The target is a C-type lectin domain-containing protein from Percomorphaceae.

Target sequence: AFCVYLFYLLKTCPDGWKRFESTCYLVSVETASWERGWQDCTSRGADLVIVDRAEEQTFLTIILEQDTWIGLTDRDQEGSWKWSDGTPLTLATGQPDNGGGHPQIGEEDCATSSPYRGTGKNWNDLPCDASKPWICEKNAN

Starting minibinder: GPFSEEEFMAWLKENRPGTYAMLQALAGDVSEEAARAAFNAYAREQGADPDDLPEAWEEVKALPPEEKRRIYQIIAKQGMRLYRHAQ

Backbone model:
């Protein structure tokens, strides 16, 4: 439909990035700390993935092969989870949740998205210095 | 600094006025004339000529509320990325 054309299909992604709607995603080949992943995405003009829609979470679950750093952390203030753009984690209508709950309070400090489905668990919290792949996102152009 | 929705929307209004207007129109608080103008301005920002898209406006008008919310979220996320990288 023409709405889809206006909102998505004019846009492209660089070679090696996967497209979902108007967003391009890149899963890292290497593994490293959350901060290294954040730095890598930033160097590409991108951000660690910010998950704010159920459709986006479903797409991530399909394309990820292992637990993968997303742009969610409570490093700045323990127990106060924020996305990498500074917005707080909320249970607002339409935002995905971690199987009906928040990441656990009192754990280290950064979140992964899981490739598993059917369990209701999408995210897990891990020490930010654990070694995981990461996923970047940016607007399609 | 903590995220401010008010600052974000003000930035959109100044720097991406078609995007701002389209978000207002999808939220449902504007006249049909304003909604059509918003669609046209948004289309131009996306590189399209709205005069070539008469069927697209009718499709947007006919969208159910849940699809309007979905498109709102997609457009708002695009705008947020532009805002964040402009800071």
């Amino acid at each position: 439909a023409f709405c889809v054309y206006l909102f998505y299909l004019l846009k492209t992604c660089p070679d090696g990035w996967k497209r979902f709607e108007s967003t391009c995603y890149l899963v890292s080949v290497e593994t490293a700390s959350w901060e290294r992943g954040w730095q890598d995405c930033t160097s590409r003009g991108a951000d660690l993935v910010i998950v704010d829609r159920a459709e986006e979470q479903t797409f991530l679950t399909i394309i990820l092969e292992q637990d993968t750093w997303i742009g969610l952390t409570d490093r700045d203030q323990e127990g106060s989870w924020k996305w990498s753009d500074g917005t707080p984690l909320t249970l607002a209508t339409g935002q995905p949740d971690n199987g009906g709950g928040h990441p656990q309070i009192g754990e280290e400090d950064c979140a992964t998205s899981s490739p598993y489905r059917g369990t209701g668990k999408n995210w897990n919290d891990l020490p930010c210095d654990a070694s995981k792949p990461w996923i970047c996102e940016k607007n399609a152009n | 600094g903590p995220f401010s929705e008010e600052e974000f929307m003000a930035w959109l209004k100044e720097n991406r006025p078609g995007t701002y207007a389209m978000l207002q129109a999808l939220a449902g608080d504007v006249s049909e004339e304003a909604a059509r103008a918003a669609f046209n301005a948004y289309a131009r920002e996306q590189g399209a000529d709205p005069d070539d898209l008469p069927e697209a406006w009718e499709e947007v008008k006919a969208l159910p509320p849940e699809e309007k919310r979905r498109i709102y979220q997609i457009i708002a996320k695009q705008g947020m990325r532009l805002y964040r990288h402009a800071q």

All structures and binding changes here were predicted by computation, not measured.

The first design carried L53F/R81Y. The binder's L53 rested against target L6, while R81 hydrogen-bonded to target T23 and N139 and formed a salt bridge with E137. The call on predicted binding was far better, and this became the working design. F53 still touched target L6, and Y81 lay against target K138 and N139, hydrogen-bonding to the backbone of G45. The binder's H85 also gained contact with target A46 and D47. Tyrosine may fit this surface better than arginine, though neither substitution was tried alone.

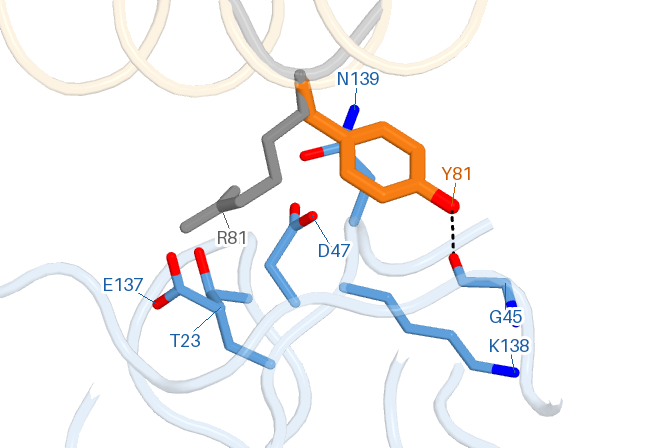
R81Y near target G45, K138 and N139, with the old side chain gray, the new one orange and target residues blue. These views use one predicted model apiece and draw its polar contacts as dashes; a bond that most other predictions lack is treated as absent in the text.

Next came R84H, replacing an arginine that formed a salt bridge with target D47 and touched D85. In summary, the prediction was a large setback. The variant could not be placed reliably on the target. Histidine is shorter and mostly uncharged, so it probably could not satisfy this acidic patch.

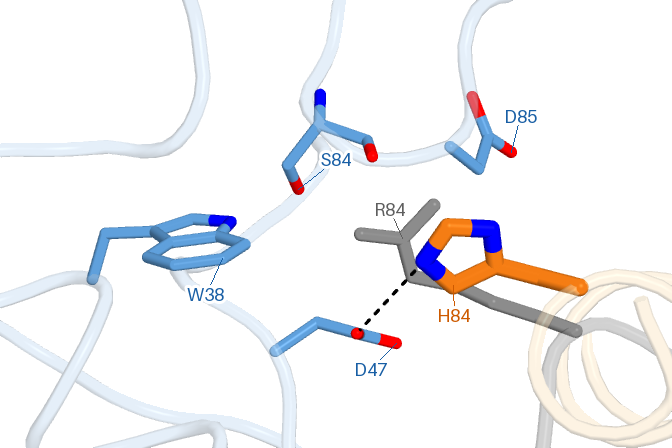
R84H beside target D47, S84 and D85.

I71Q changed an isoleucine that leaned on target V4. As a result, predicted affinity increased, and the substitution was kept. Q71 touched target Y5 and hydrogen-bonded to Y8, while the binder's V60 and L63 also reached target Y5. The likely benefit was an amide that could partner a tyrosine hydroxyl, which isoleucine cannot do.

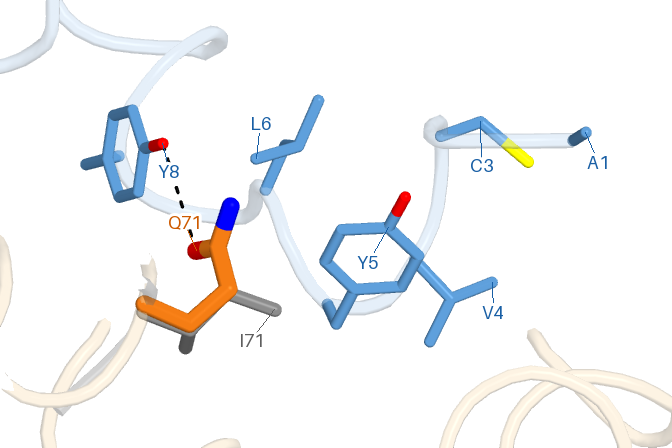
I71Q among target V4, Y5 and Y8.

In A56F/R84H, the original alanine touched target V4, and the arginine engaged target D47, D85 and the backbone of S84. Modelled affinity showed a steep decline from the working design. No trustworthy complex emerged. R84H had already done similar damage alone, so the effect of A56F remained unknown.

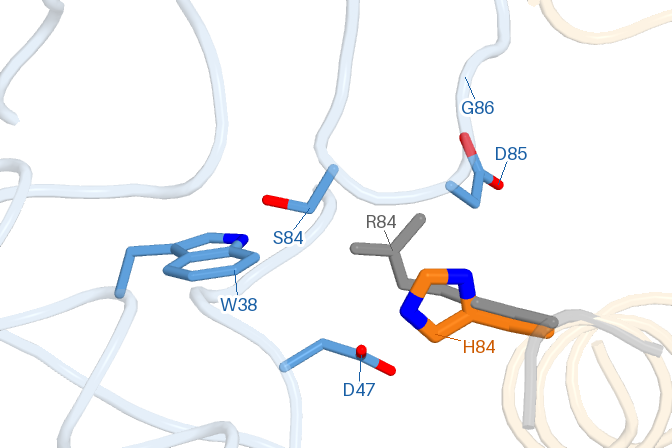
R84H laid onto the earlier design's pose, near target D47, S84 and D85.

The next design combined S4N/F53L/M80R/Y81R. The binder's S4 had no stable partner, F53 touched target V4 and F7, M80 grazed target D85, and Y81 met target G45, K138 and N139. With these in place, the binder was predicted to underperform the working design. R80 formed salt bridges with target D52 and D85, and R81 regained the one with target E137, but Q71 lost its hydrogen bond to target Y8. The added charge pairs apparently did not make up for that loss and the removal of both aromatic rings.

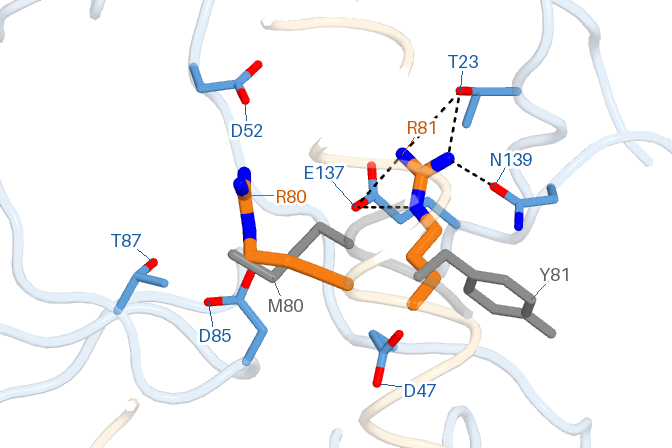
Y81R and M80R with target D52, D85, E137 and N139.

Q73E/K77R altered the binder's last helix. Q73 hydrogen-bonded to target R53, while K77 formed salt bridges with target D52, E56 and E137 and a hydrogen bond with the backbone of I50. The resulting complex was expected to be far looser than with the working design. Its geometry was too uncertain to read. Arginine's broad tip may not fit where lysine's compact one did, although Q73E could also have been responsible.

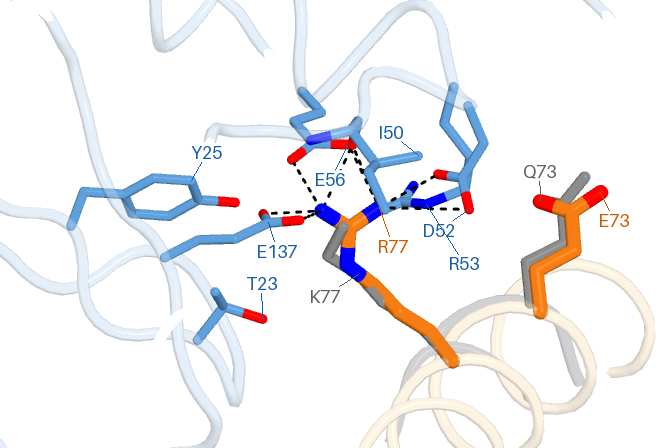
K77R and Q73E with target D52, R53, E56 and E137.

I74H replaced an isoleucine nestled against target Y8 and E21. The computed call was far worse binding, with no dependable placement on the target. A flat, polar ring was probably a poor replacement for a branched hydrocarbon in this space.

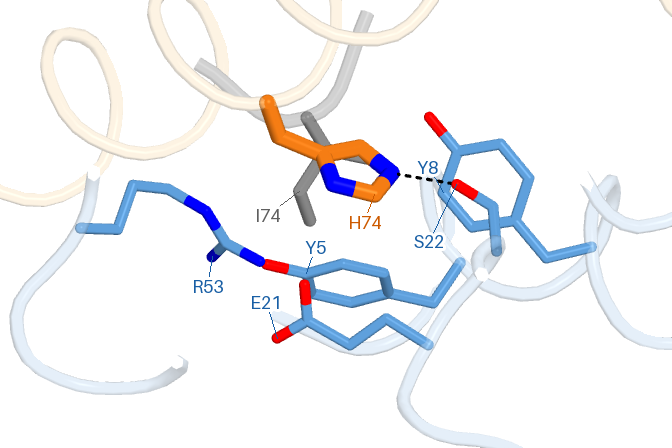
I74H near target Y8, E21 and S22.

A48V/M80R/Y81R/L82E followed. The binder's A48 touched target F7, Y81 met target G45, K138 and N139, and M80 and L82 only brushed target D85 and N139, respectively. The prediction amounted to a setback. V48 reached target F7 and L10, and both arginines formed salt bridges again, but the binder's Q46 and F53 lost contact with target F7. Disturbed packing there, the loss of Y81, or both could have been the cause.

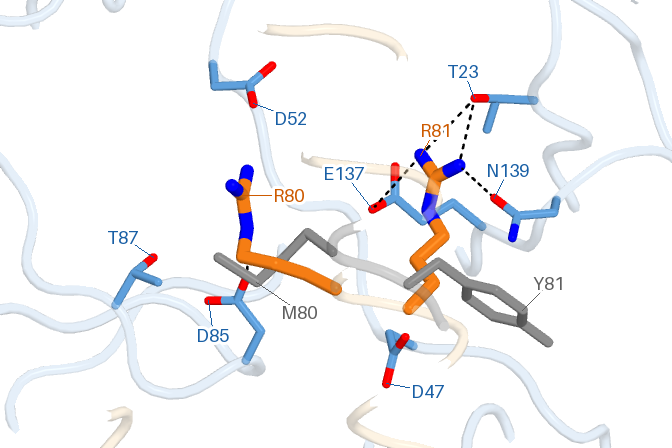
Y81R and M80R near target T23, D52, D85 and E137.

E67Y/Q71Y introduced a pair of tyrosines. E67 had skimmed target F2 and Y5, while Q71 touched target Y5 and hydrogen-bonded to Y8. As a result of the pair, predicted affinity decreased sharply. No convincing binding arrangement was found. Crowding against the target's N-terminal helix was one possibility, but there were no contacts to confirm it.

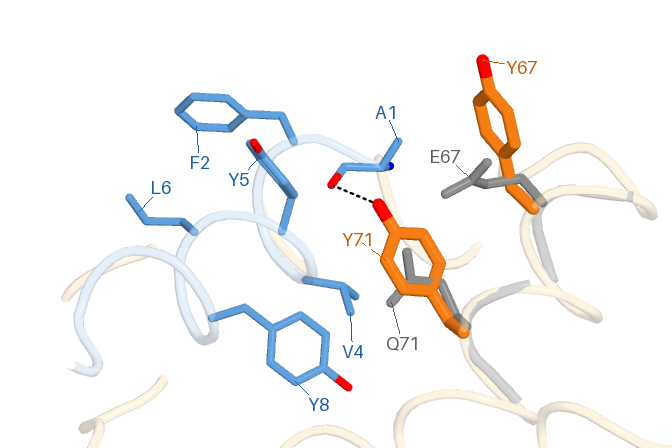
Q71Y and E67Y beside target F2, Y5 and Y8.

F3T/F39V exchanged two binder phenylalanines, F3 against target G86 and T87, and F39 against target F7. Computed affinity registered a large decline from the working design. Neither new residue kept a lasting contact, and the binder's Q46 lost its hydrogen bond to target K11. The smaller side chains probably fell short of the target, and may also have supported the binder's own fold less well.

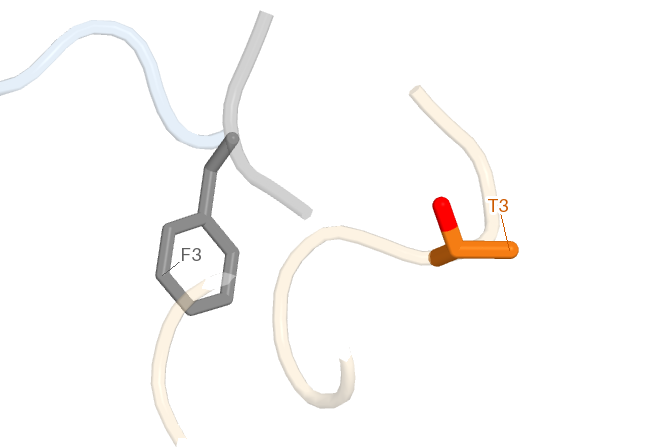
F3T with the old binder laid onto the new pose and no target residue close enough to draw.

A48V was then tried alone, at the loop alanine touching target F7. With valine in place, the modelled binder appeared to underperform the working design. V48 still met target F7, but the binder's Q46 and F53 again lost touch with that ring. This suggested that even a little extra bulk here interfered with neighboring contacts.

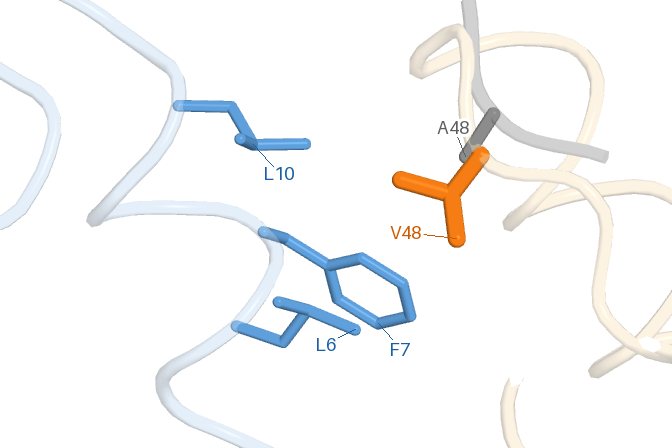
A48V with target L6, F7 and L10.

E59I/R84Y changed a glutamate in glancing contact with target A1, F2 and C3, along with the arginine paired with target D47. The predicted complex was much looser than with the working design, and its structure was unreliable. E59I could not be judged separately, but tyrosine, like histidine before it, removed a positive charge that the target's aspartates seemed to need.

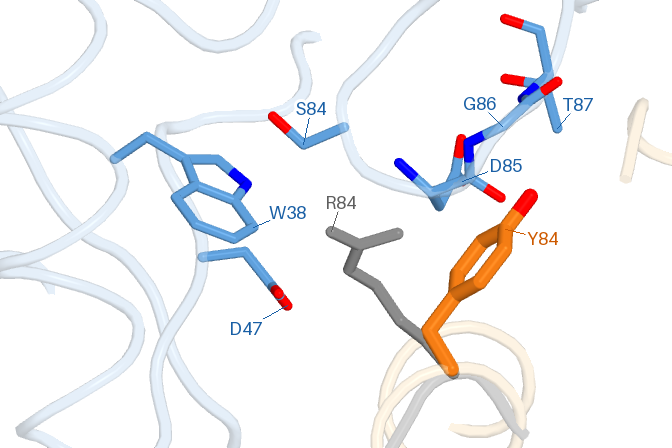
R84Y laid onto the earlier design's pose, near target D47, D85 and T87.

Q78R replaced a glutamine that touched target S22 and hydrogen-bonded through its backbone to target N139. The call on predicted binding was far worse. R78 added hydrogen bonds to target S22 and the backbone of A140, but came close to the positive target K11. Elsewhere, some contacts with target Y5 and F7 disappeared. Charge repulsion and added length plausibly outweighed the new bonds.

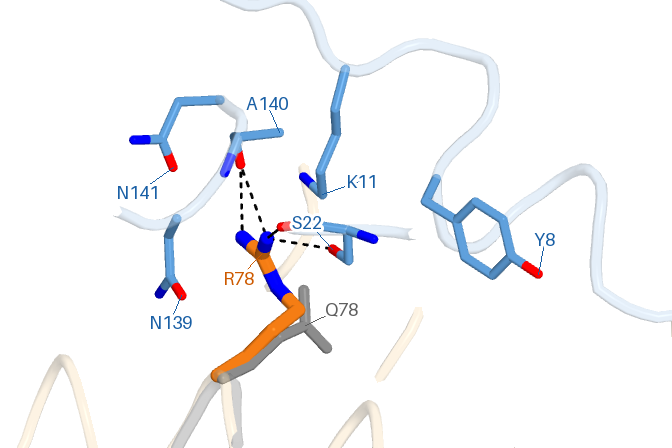
Q78R among target K11, S22, N139 and A140.

In G1S/Q46E/R69E/M80K, the original Q46 touched target F7 and hydrogen-bonded to K11. M80 grazed target D85, while G1 and R69 had no consistent partners. In summary, the prediction was an improvement, and all four substitutions joined the working design. E46 formed a salt bridge with target K11, and the binder's R84 gained one with target D85 plus contact with I50. S1 only brushed the target, and E69 and K80 made no stable contact. The new charge pairs were a plausible explanation, though no substitution was isolated.

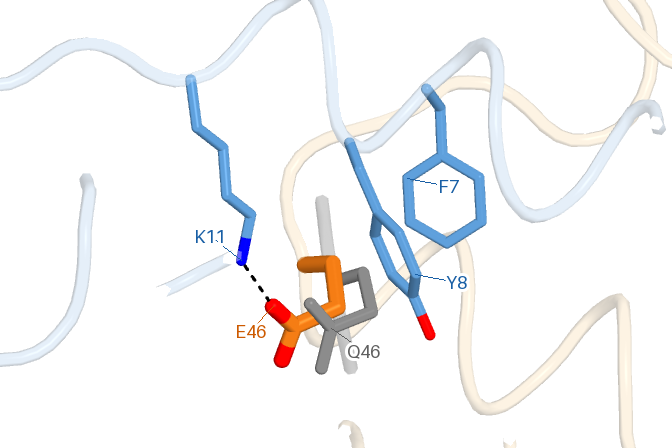
Q46E beside target F7, Y8 and K11.

Y42F/I74E/Q78S/Y81R came next. The binder's Y42 touched target F7, I74 met target Y8 and E21, Q78 met target S22 and N139, and Y81 bonded to the backbone of target G45. As a result of these changes, expected affinity decreased greatly. F42 kept its contact, and S78 and R81 hydrogen-bonded to target N139. E74 formed a salt bridge with target R53 but left Y8 and sat near the negative E21. That repulsion and lost packing may have contributed, along with the removal of Y81.

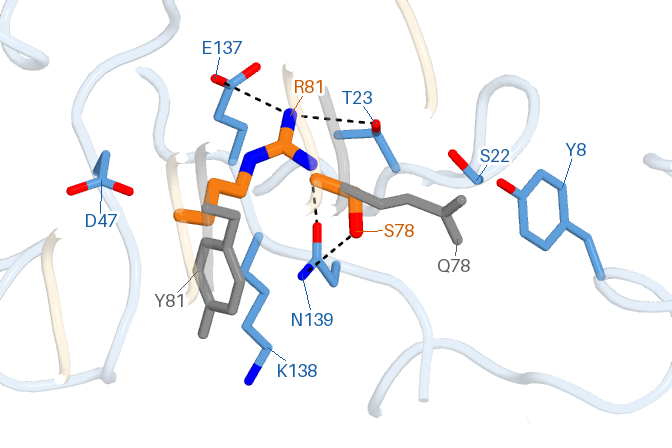
Y81R and Q78S with target S22, T23, E137 and N139.

N15H/Q71L/Y81R/H85R changed the binder's N15, which had no regular target contact, and Q71, Y81 and H85, which hydrogen-bonded to target Y8, G45 and D47, respectively. Predicted affinity showed a marked decline, far below the working design. L71 touched target V4 but could not bond to Y8, while R81 and R85 formed salt bridges with target E137 and D47. Once more, extra salt bridges seemed a poor trade for the existing fit, though the blame could not be divided.

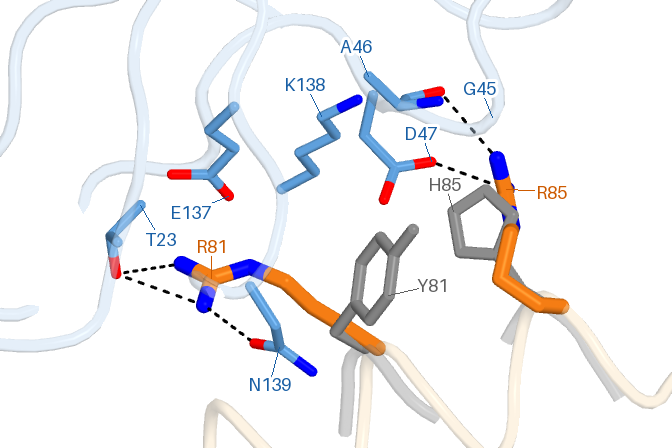
Y81R and H85R near target G45, A46, D47 and E137.

Q78N shortened the glutamine lying against target S22 and N139. With asparagine in place, the binder was predicted to roughly match the working design, which kept Q78. N78 preserved the backbone hydrogen bond to target N139 and added bonds to that residue and the backbone of S22. Either neutral amide appeared to suit the site.

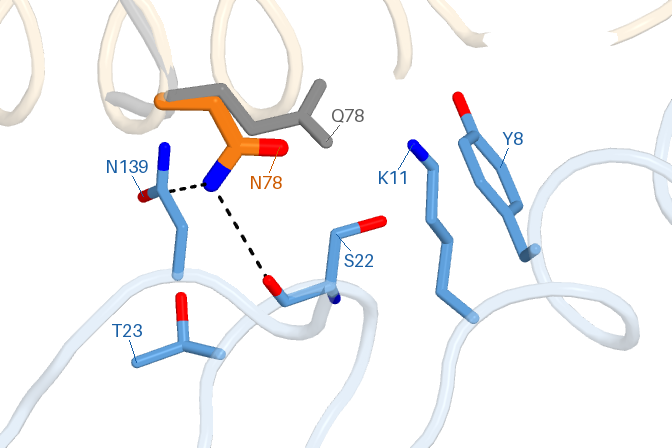
Q78N beside target S22, T23 and N139.

K77M replaced the lysine held among target D52, E56 and E137 and the backbone of I50. The computed complex was likely far looser than with the working design, and no credible docking emerged. Methionine resembles lysine in shape but lacks its charge, which pointed to the charged tip as the important feature.

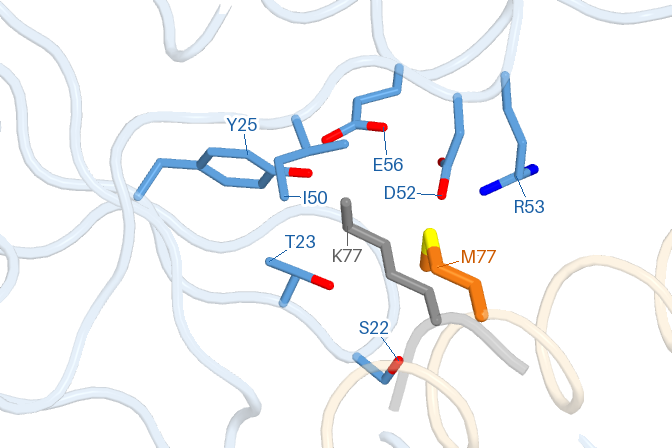
K77M with target T23, I50, D52 and E56.

The best design overall carried G1S/Q46E/L53F/R69E/I71Q/M80K/R81Y. It was predicted to bind far better than the starting design, with a confidently modelled interface.

Final sequence: SPFSEEEFMAWLKENRPGTYAMLQALAGDVSEEAARAAFNAYAREEGADPDDFPEAWEEVKALPPEEKERQYQIIAKQGKYLYRHAQ

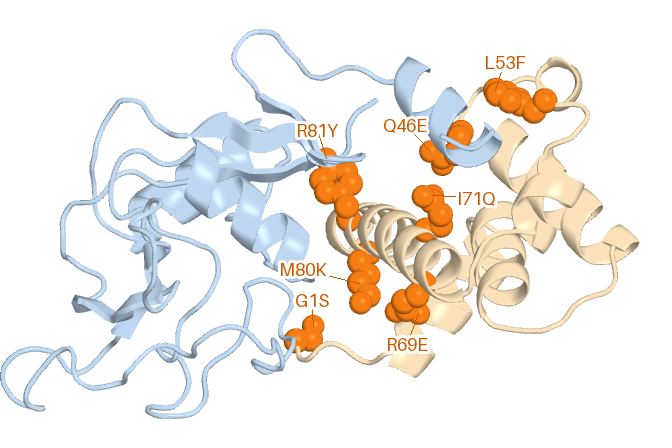
The final complex, with the target pale blue, the binder pale orange and side chains that differ from the start as orange spheres.

The predictions favored a binder whose last helix met the target's acidic patches with specific positive side chains: lysine at 77 for target D52, E56 and E137, and arginine at 84 for target D47 and D85. Around these, they favored isoleucine at 74, a neutral amide at 78, and glutamine at 71 to hydrogen-bond with target Y8. The binder's Y81 and H85 covered target G45 to D47, although their support came only from combined substitutions.

At the target's N-terminal helix, the favored arrangement surrounded target F7 with the binder's aromatic F39, Y42 and F53, kept position 48 as small as alanine, and offered E46 to target K11. Of these, only position 48 was tested alone.

The predictions argued against removing the charge at binder positions 77 or 84, putting histidine at 74, or placing like charges near target K11 or, less certainly, E21. Every design that restored arginine at 81 also fared worse despite regaining a salt bridge, a reminder that more polar contacts did not by themselves mean tighter predicted binding.